Scientist: The target is reverse rubrerythrin-1: MKKFICSVCGYTYEGSEAPEKCPQCGVAKDKFNEKVEGEEIVWADEHKIGVAEGLDPEVVQGLRDNFMGECTEVGMYLAMSRQADREGYPEIAEAYKRIAFEEAEHAAKFAELLGEVVGADTRKNLQLRVDAEHGACQGKKDLATLAKKLNYDAIHDTVHEMCKDEARHGSAFAGLLKRYFG

The starting binder is: EEVEAEAEAEIDEDGNKVVYARIEYDGEEYNLAFIFDKNGYYLDIEVVDEDDESIFWLEFDENGDPSELKIWDEDFDEVELEIDVKELLALA

The predicted pose of the binder on its target:
């Protein structure tokens, strides 16, 4: 008796040959792989955090470049939205905000493929972000202090407000961490 | 120097409990709003006076309830004041 595993969803079937369709996800017979005793299962396509780890370096770097590009565009479009509002183009401003969110969704998918900034464990992710928000607060405070020393008042004011926001973000994450996992 | 504090609670239009706290210490006044959802879970803290340059950091107990408020100076170098949040909220 042979074992077959759907390479798409992981459904395990026992028989003399793979089924014509996966009972779980509906894919065709040619998506099943025969499991051989002692052999590690290899998925044709695995949708998990960090699936790109260890793959072709040019592909991995391309994913990193696209992740950074998408994150950059989120900030760009939000800033352009604010400028369009100031000029009296609310329809354009709204388009920028909407599209910025779509680029943020793209960035999240790249981050998931890479697994370099997000893991499959919410508790660990929260702990890292509590620490990161504290570091971000310190980093922004240092920048604000330099700006103040150089008399760049607008920059100081902007960055200092963000420093206060980072503290609030860290506190919110810390509260959730304790409530769900403490 | 002694800490003086008072607090008032209200329910906002979304059903959240908002506890406004005023804290006075060493000639400084801090005005904060603690926001809890309708199930009593912590949501956020707001700095009522937007000109306040202090940095506020909350710590939480094992149930996820606020337990200590650390008020840092604007340079994020020193903790100026530590407040027992449960005692503060009990004033409301």

Where do they meet?

Colleague: On a helical face of the target. One binder strand lays Ile55, Trp57 and Phe60 across a surface rich in small residues, while acidic binder residues pair with target Lys141, Lys148 and Arg168. None of these binders has been made or assayed; structures and outcomes alike are computed. Each trial alters the best design so far, the template, and is compared with it.

Scientist: The first trial is G64Y with E74S, both in binder loops. Gly64 grazes target Gly175, Lys178 and Arg179, and Glu74 forms a salt bridge with target Lys148. Does the pair strengthen or weaken the complex?

Colleague: It is predicted to weaken it, leaving no reliable binding arrangement. Crowding by tyrosine or the loss of the charge pair could be responsible.

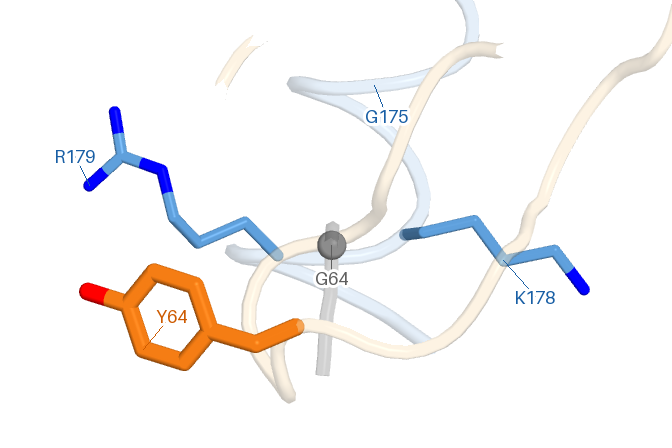
G64Y overlaid on the template's pose, with the old residue gray, the new one orange, and target Gly175, Lys178 and Arg179 blue. Throughout, dashed lines are the polar contacts of just the one model drawn; the text goes by what most predictions agree on, which may be fewer bonds.

Scientist: Next come W57Q and L58T, in the contact strand. Trp57 rests on target His134, Ala167 and Gly170, and the Leu58 backbone hydrogen-bonds to target Ser171. Is affinity left intact?

Colleague: No, predicted affinity drops sharply, and the binder's placement becomes uncertain. Polar glutamine may cover that surface poorly compared with an aromatic ring, though threonine could contribute.

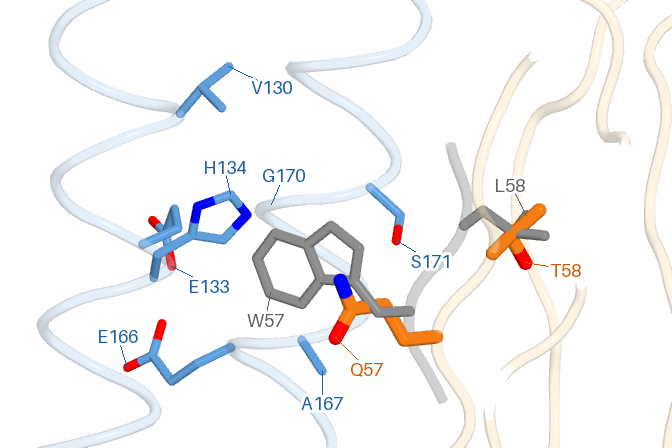
W57Q and L58T beside target His134, Ala167, Gly170 and Ser171.

Scientist: Strand residue Ile45 lies against target Arg168, and loop residue Glu50 brushes target Glu161 and Lys164. Would I45N with E50M make the binder better?

Colleague: Probably not; it looks worse, with no convincing pose predicted. Isoleucine may shield the hydrocarbon part of the arginine in a way asparagine cannot.

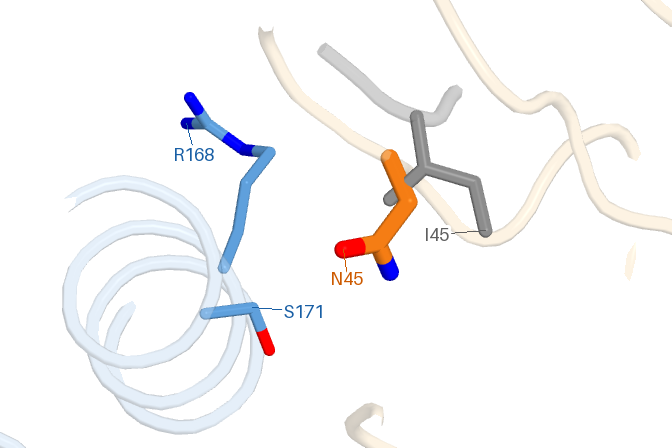
I45N with target Arg168 and Ser171.

Scientist: Phe60 covers target Ser171, Ala174, Gly175 and Lys178, near where Gly64 skims the helix. Do F60Q and G64D strengthen or weaken the complex?

Colleague: They weaken it greatly in the prediction, and no clear pose emerges. The small target residues probably leave a shallow platform that suits a flat, nonpolar ring better than glutamine.

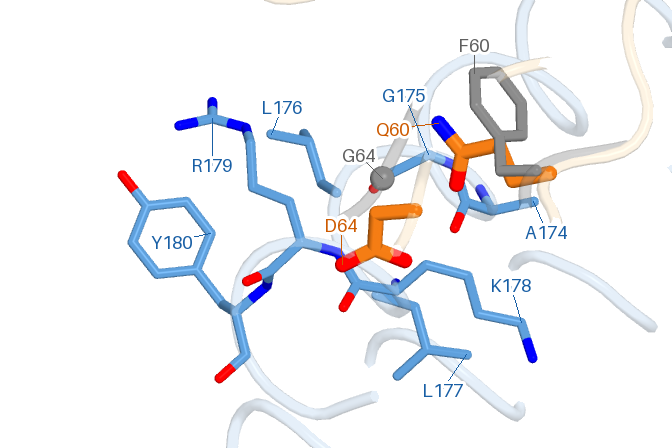
F60Q and G64D overlaid on the template's pose, near target Ala174, Gly175, Lys178 and Arg179.

Scientist: Take I55W, W57L and F60Y together. Ile55 touches target Cys137 and Cys163, while the two rings sit around target Ala167 and Ala174. Does affinity survive?

Colleague: No, computed affinity falls steeply, with no trustworthy placement. All three side chains remain largely hydrophobic, which suggests that shape matters as well as greasiness.

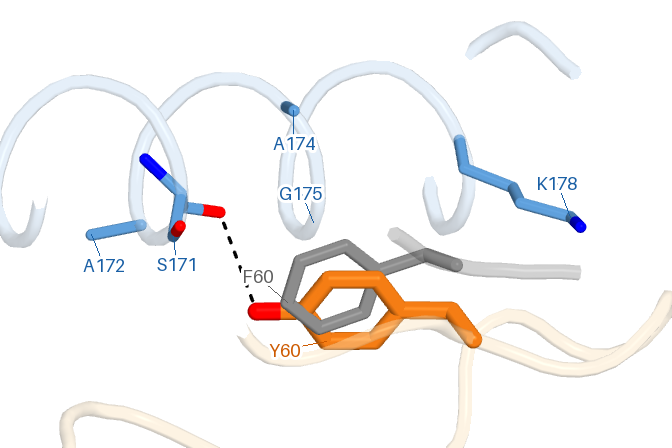
F60Y beside target Ser171, Ala174, Gly175 and Lys178.

Scientist: Would I45W with W57N improve the binder? They replace the isoleucine on target Arg168 and the tryptophan over target His134, Ala167 and Gly170.

Colleague: Probably not; it looks far worse, and the modelled pose is unreliable. Asparagine may leave the patch under position 57 uncovered, and tryptophan may be too bulky at 45.

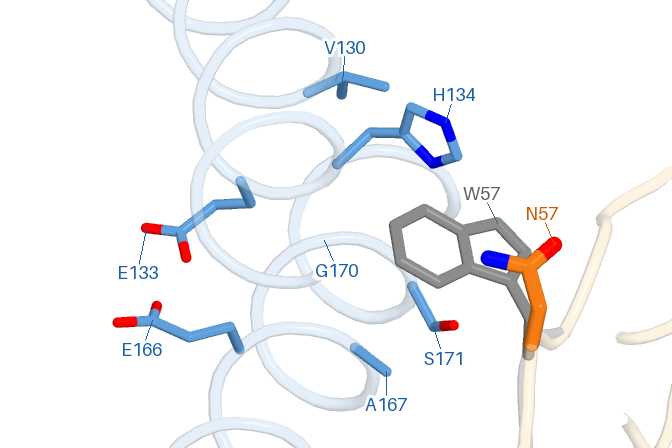
W57N with target His134, Ala167 and Gly170.

Scientist: Now L58Q, G64N and D77E. Leu58 makes its backbone bond to target Ser171, Gly64 has only glancing contacts, and loop residue Asp77 pairs with target Lys141. Is the complex stronger or weaker?

Colleague: Much weaker, as predicted, with no settled pose. The old contacts don't explain it, since glutamine could keep the backbone bond and glutamate keeps the charge.

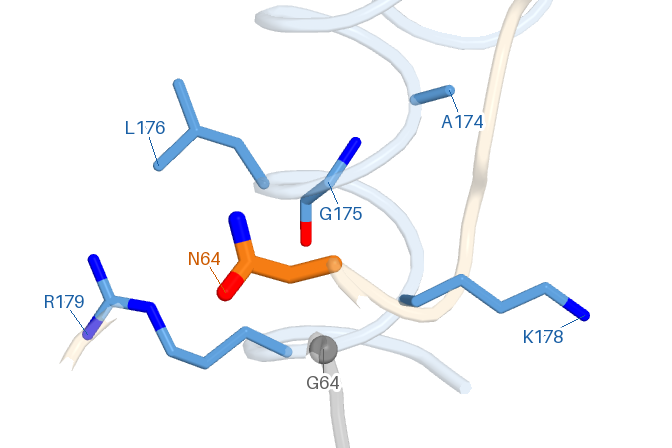
G64N overlaid on the template's pose, near target Gly175, Lys178 and Arg179.

Scientist: What of Y41F, L58F and D61G? Loop residue Tyr41 leans on target Arg179, Leu58 bonds to target Ser171, and loop residue Asp61 just reaches target Lys178. Is affinity intact?

Colleague: No, it is expected to drop a long way, and the binder cannot be placed with confidence. A bulkier strand residue or a more flexible loop might disturb the segment carrying Phe60, but the changes can't be separated.

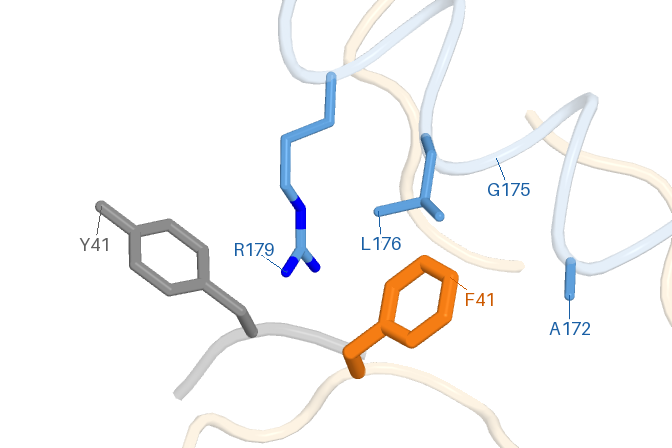
Y41F beside target Ala172, Gly175, Leu176 and Arg179.

Scientist: Would F60T with D61Q make it better? Phe60 spans the target helix from Ser171 to Lys178, and Asp61 grazes that lysine.

Colleague: Probably not; the prediction is far worse and offers no dependable pose. Threonine suits strands but is probably too small to cover the same stretch of helix.

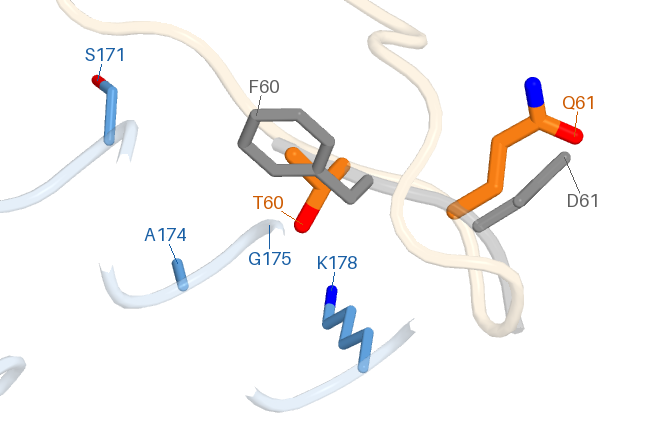
F60T and D61Q with target Ser171, Ala174, Gly175 and Lys178.

Scientist: Y41H and W57F replace the tyrosine on target Arg179 and the tryptophan on target His134, Ala167 and Gly170. Do they strengthen or weaken the complex?

Colleague: They strengthen the modelled complex, and both enter the template. His41 still lies against Arg179 and adds a hydrogen bond to it, while Phe57 rests on Ala167. Neutral histidine can accept a hydrogen bond from arginine, and phenylalanine keeps a flat aromatic face in less space. Either could account for the gain.

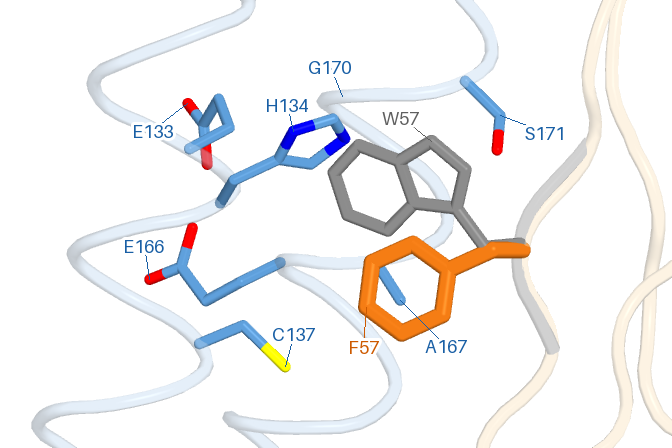
W57F among target His134, Cys137, Ala167 and Gly170.

Scientist: On that template, consider H41Q, E74L and D75Y. His41 bonds to target Arg179. The backbones of loop residues Glu74 and Asp75 bond to target Lys141, and Glu74 also pairs with target Lys148 and touches target His160. Does affinity hold?

Colleague: No, predicted affinity drops heavily, with no credible pose. Removing two negative charges beside the lysines may be costly, as may losing the histidine ring.

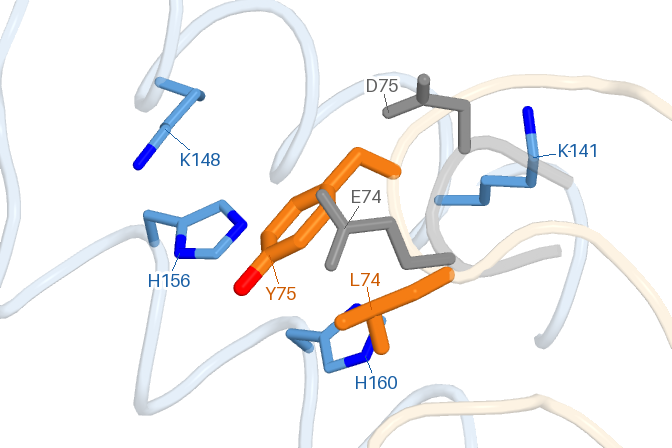
E74L and D75Y near target Lys141, Lys148 and His160.

Scientist: Would K38E, V47Q and F56Y help? Lys38, in a loop, and Val47, in a strand, have no consistent target contact, and strand residue Phe56 only brushes target Ala167.

Colleague: Probably, yes; predicted binding improves, and all three are kept. Gln47 now lies against target Lys164, while Glu38 still has no stable contact and Tyr56 remains marginal. Binder Ile55 gains packing on target Cys163 and Lys164, and Phe57 on target Cys137. Binder Glu53 no longer sits near the like charge of target Asp157, though Glu74 loses its salt bridge to target Lys148. Closer packing and less repulsion plausibly outweigh that loss.

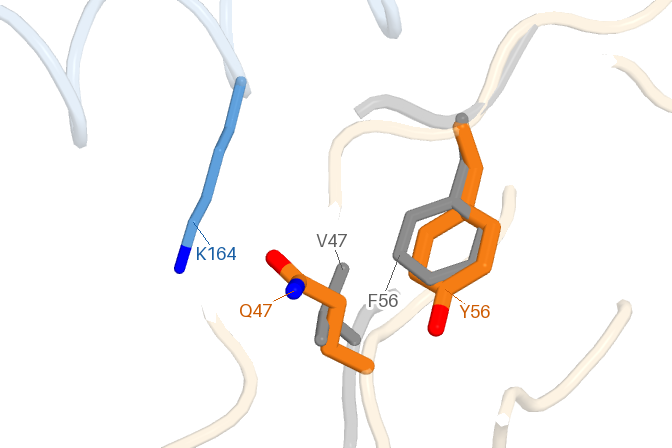
F56Y and V47Q with target Lys164.

Scientist: Next are L58V and L81S. Leu58 has the backbone bond to target Ser171, and loop residue Leu81 makes no lasting target contact. Do they strengthen or weaken the complex?

Colleague: They are computed to strengthen it, and both join the template. Val58 keeps the bond and Ser81 gains no regular partner, so the contacts don't explain the improvement. Valine's preference for strands might help.

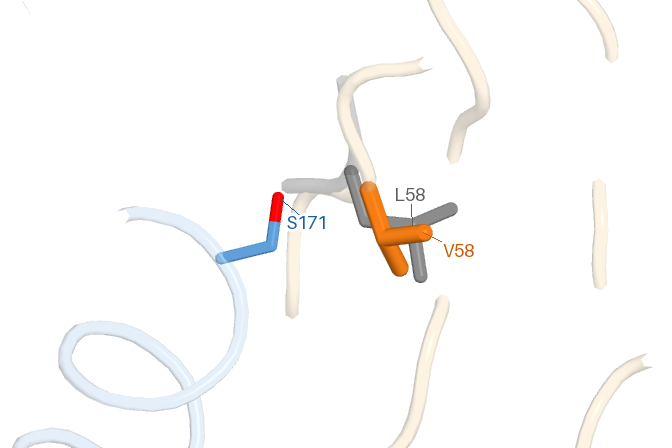
L58V beside target Ser171.

Scientist: Then E53W, V58L and D75E. The backbone of loop residue Glu53 bonds to target His160, that of Val58 to target Ser171, and Asp75 now forms the salt bridge with target Lys148. Is affinity intact?

Colleague: Yes, predicted affinity is about the same, so the template stays. Both backbone bonds persist, and Trp53 adds packing on target Asp157 and His160, but Glu75 scarcely meets Lys148. The added packing may offset the lost salt bridge and any cost of restoring leucine.

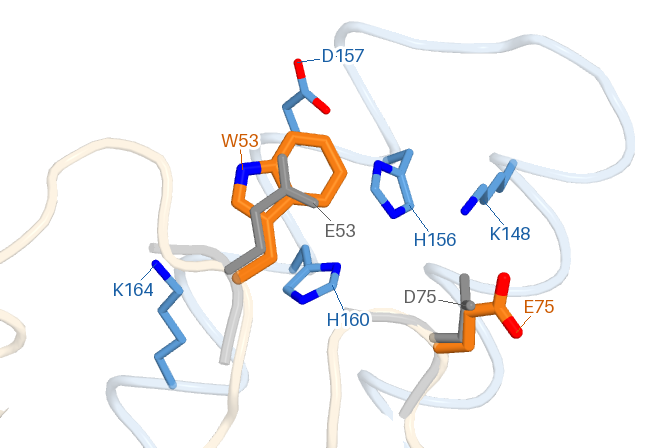
E53W and D75E near target Lys148, Asp157 and His160.

Scientist: Would E53G, G64N and F76Y make a better binder? Glu53 bonds to target His160, Gly64 skims target Gly175, Lys178 and Arg179, and loop residue Phe76 nestles among target Lys141, Ala144, His160 and Cys163.

Colleague: Probably not; it looks worse in the prediction. Gly53 keeps the backbone bond, Asn64 touches Lys178 and hydrogen-bonds to its backbone, and Tyr76 bonds to His160 but leaves Cys163. Meanwhile, binder His41 loses its bond to Arg179, and Phe60 its packing on target Ser171. The new hydrogen bonds seem to come at the expense of the existing fit.

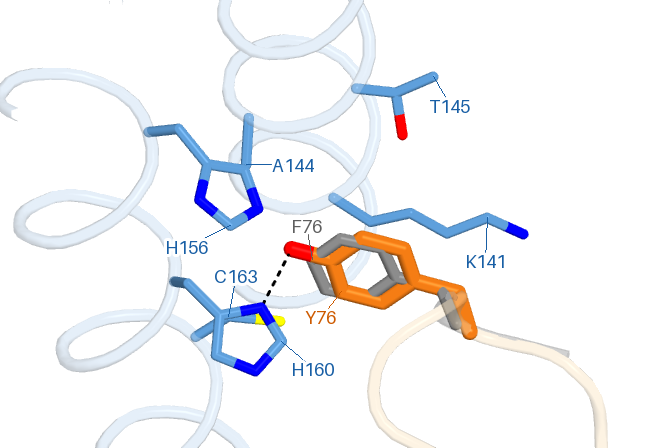
F76Y among target Lys141, Ala144, His160 and Cys163.

Scientist: E53F and F60Y change the glutamate bonded to target His160 and the ring over target Ala174 and Gly175. Is the complex strengthened or weakened?

Colleague: Greatly weakened, by prediction, with its geometry left uncertain. Position 53 accepted tryptophan earlier, so suspicion falls on Tyr60, whose hydroxyl may lack room or a partner.

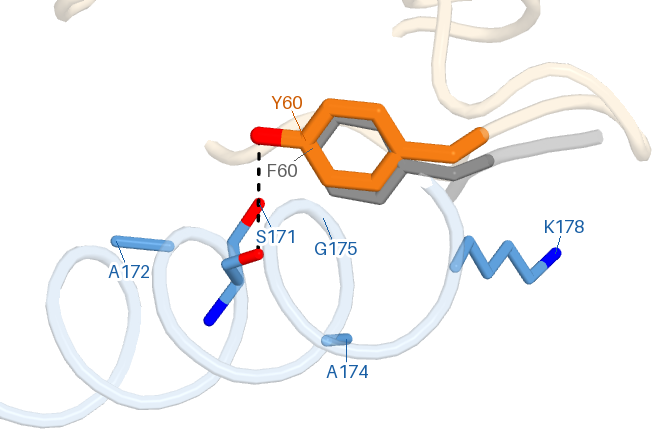
F60Y with target Ser171, Ala174, Gly175 and Lys178.

Scientist: And Y56S with F60N? Tyr56 lightly touches target Ala167 and Ser171, and Phe60 covers its patch from target Ser171 to Lys178. Do they leave affinity intact?

Colleague: No, modelled affinity falls markedly, and no pose is convincing. A short polar side chain probably cannot replace the packing of Phe60, and serine may also make the strand less stable.

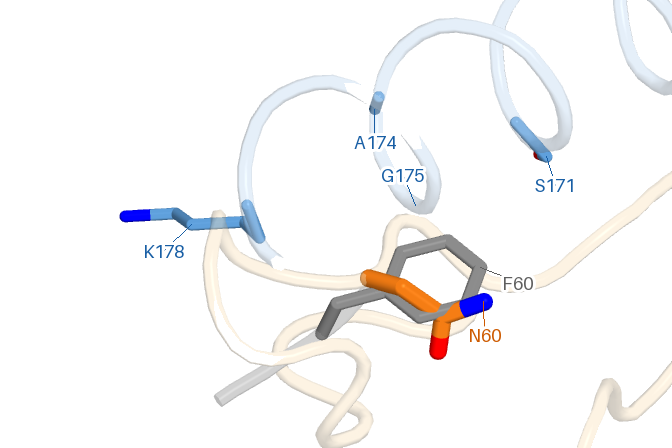
F60N overlaid on the template's pose, beside target Ser171, Ala174, Gly175 and Lys178.

Scientist: Which design is best overall?

Colleague: The one carrying K38E, Y41H, V47Q, F56Y, W57F, L58V and L81S. It is predicted to bind far better than the start, with a confidently modelled interface: EEVEAEAEAEIDEDGNKVVYARIEYDGEEYNLAFIFDENGHYLDIEQVDEDDESIYFVEFDENGDPSELKIWDEDFDEVESEIDVKELLALA

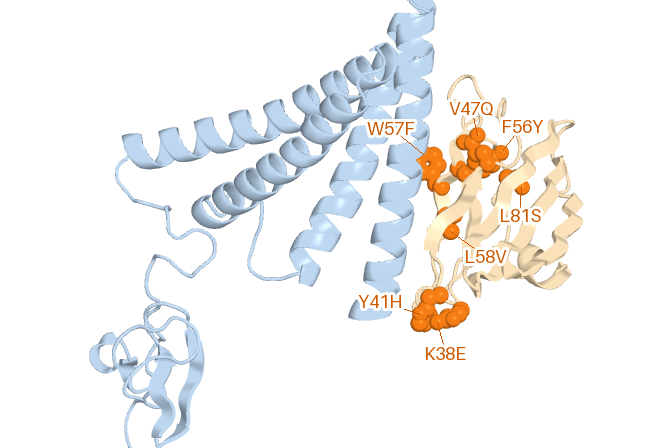
The final complex, with the target pale blue, the binder pale orange, and side chains that differ from the start as orange spheres.

Scientist: So what does this target want from a binder?

Colleague: The predictions favor well-fitted nonpolar side chains along its helices. Binder Phe60 covers target Ser171, Ala174, Gly175 and Lys178; Phe57 covers target Cys137 and Ala167; and Ile55 meets target Cys163 and Lys164. Binder Trp72 and Phe76 add aromatic packing around target Lys141. Backbone bonds run from binder positions 52, 53 and 58 to target Lys164, His160 and Ser171, respectively, with valine or leucine workable at 58.

They also favor partners for the target's basic residues: binder His41 as a hydrogen-bonding ring for Arg179, acidic Asp44 and nonpolar Ile45 for Arg168, Gln47 lying along Lys164, and acidic Asp75 for Lys148.

Every trial combines changes, so single-residue lessons remain inferences. The strongest warning is against replacing Phe60, even with tyrosine. The predictions also discourage giving up the aromatic ring at 57, replacing Ile45, adding a side chain at Gly64, or stripping the acids from positions 74 and 75.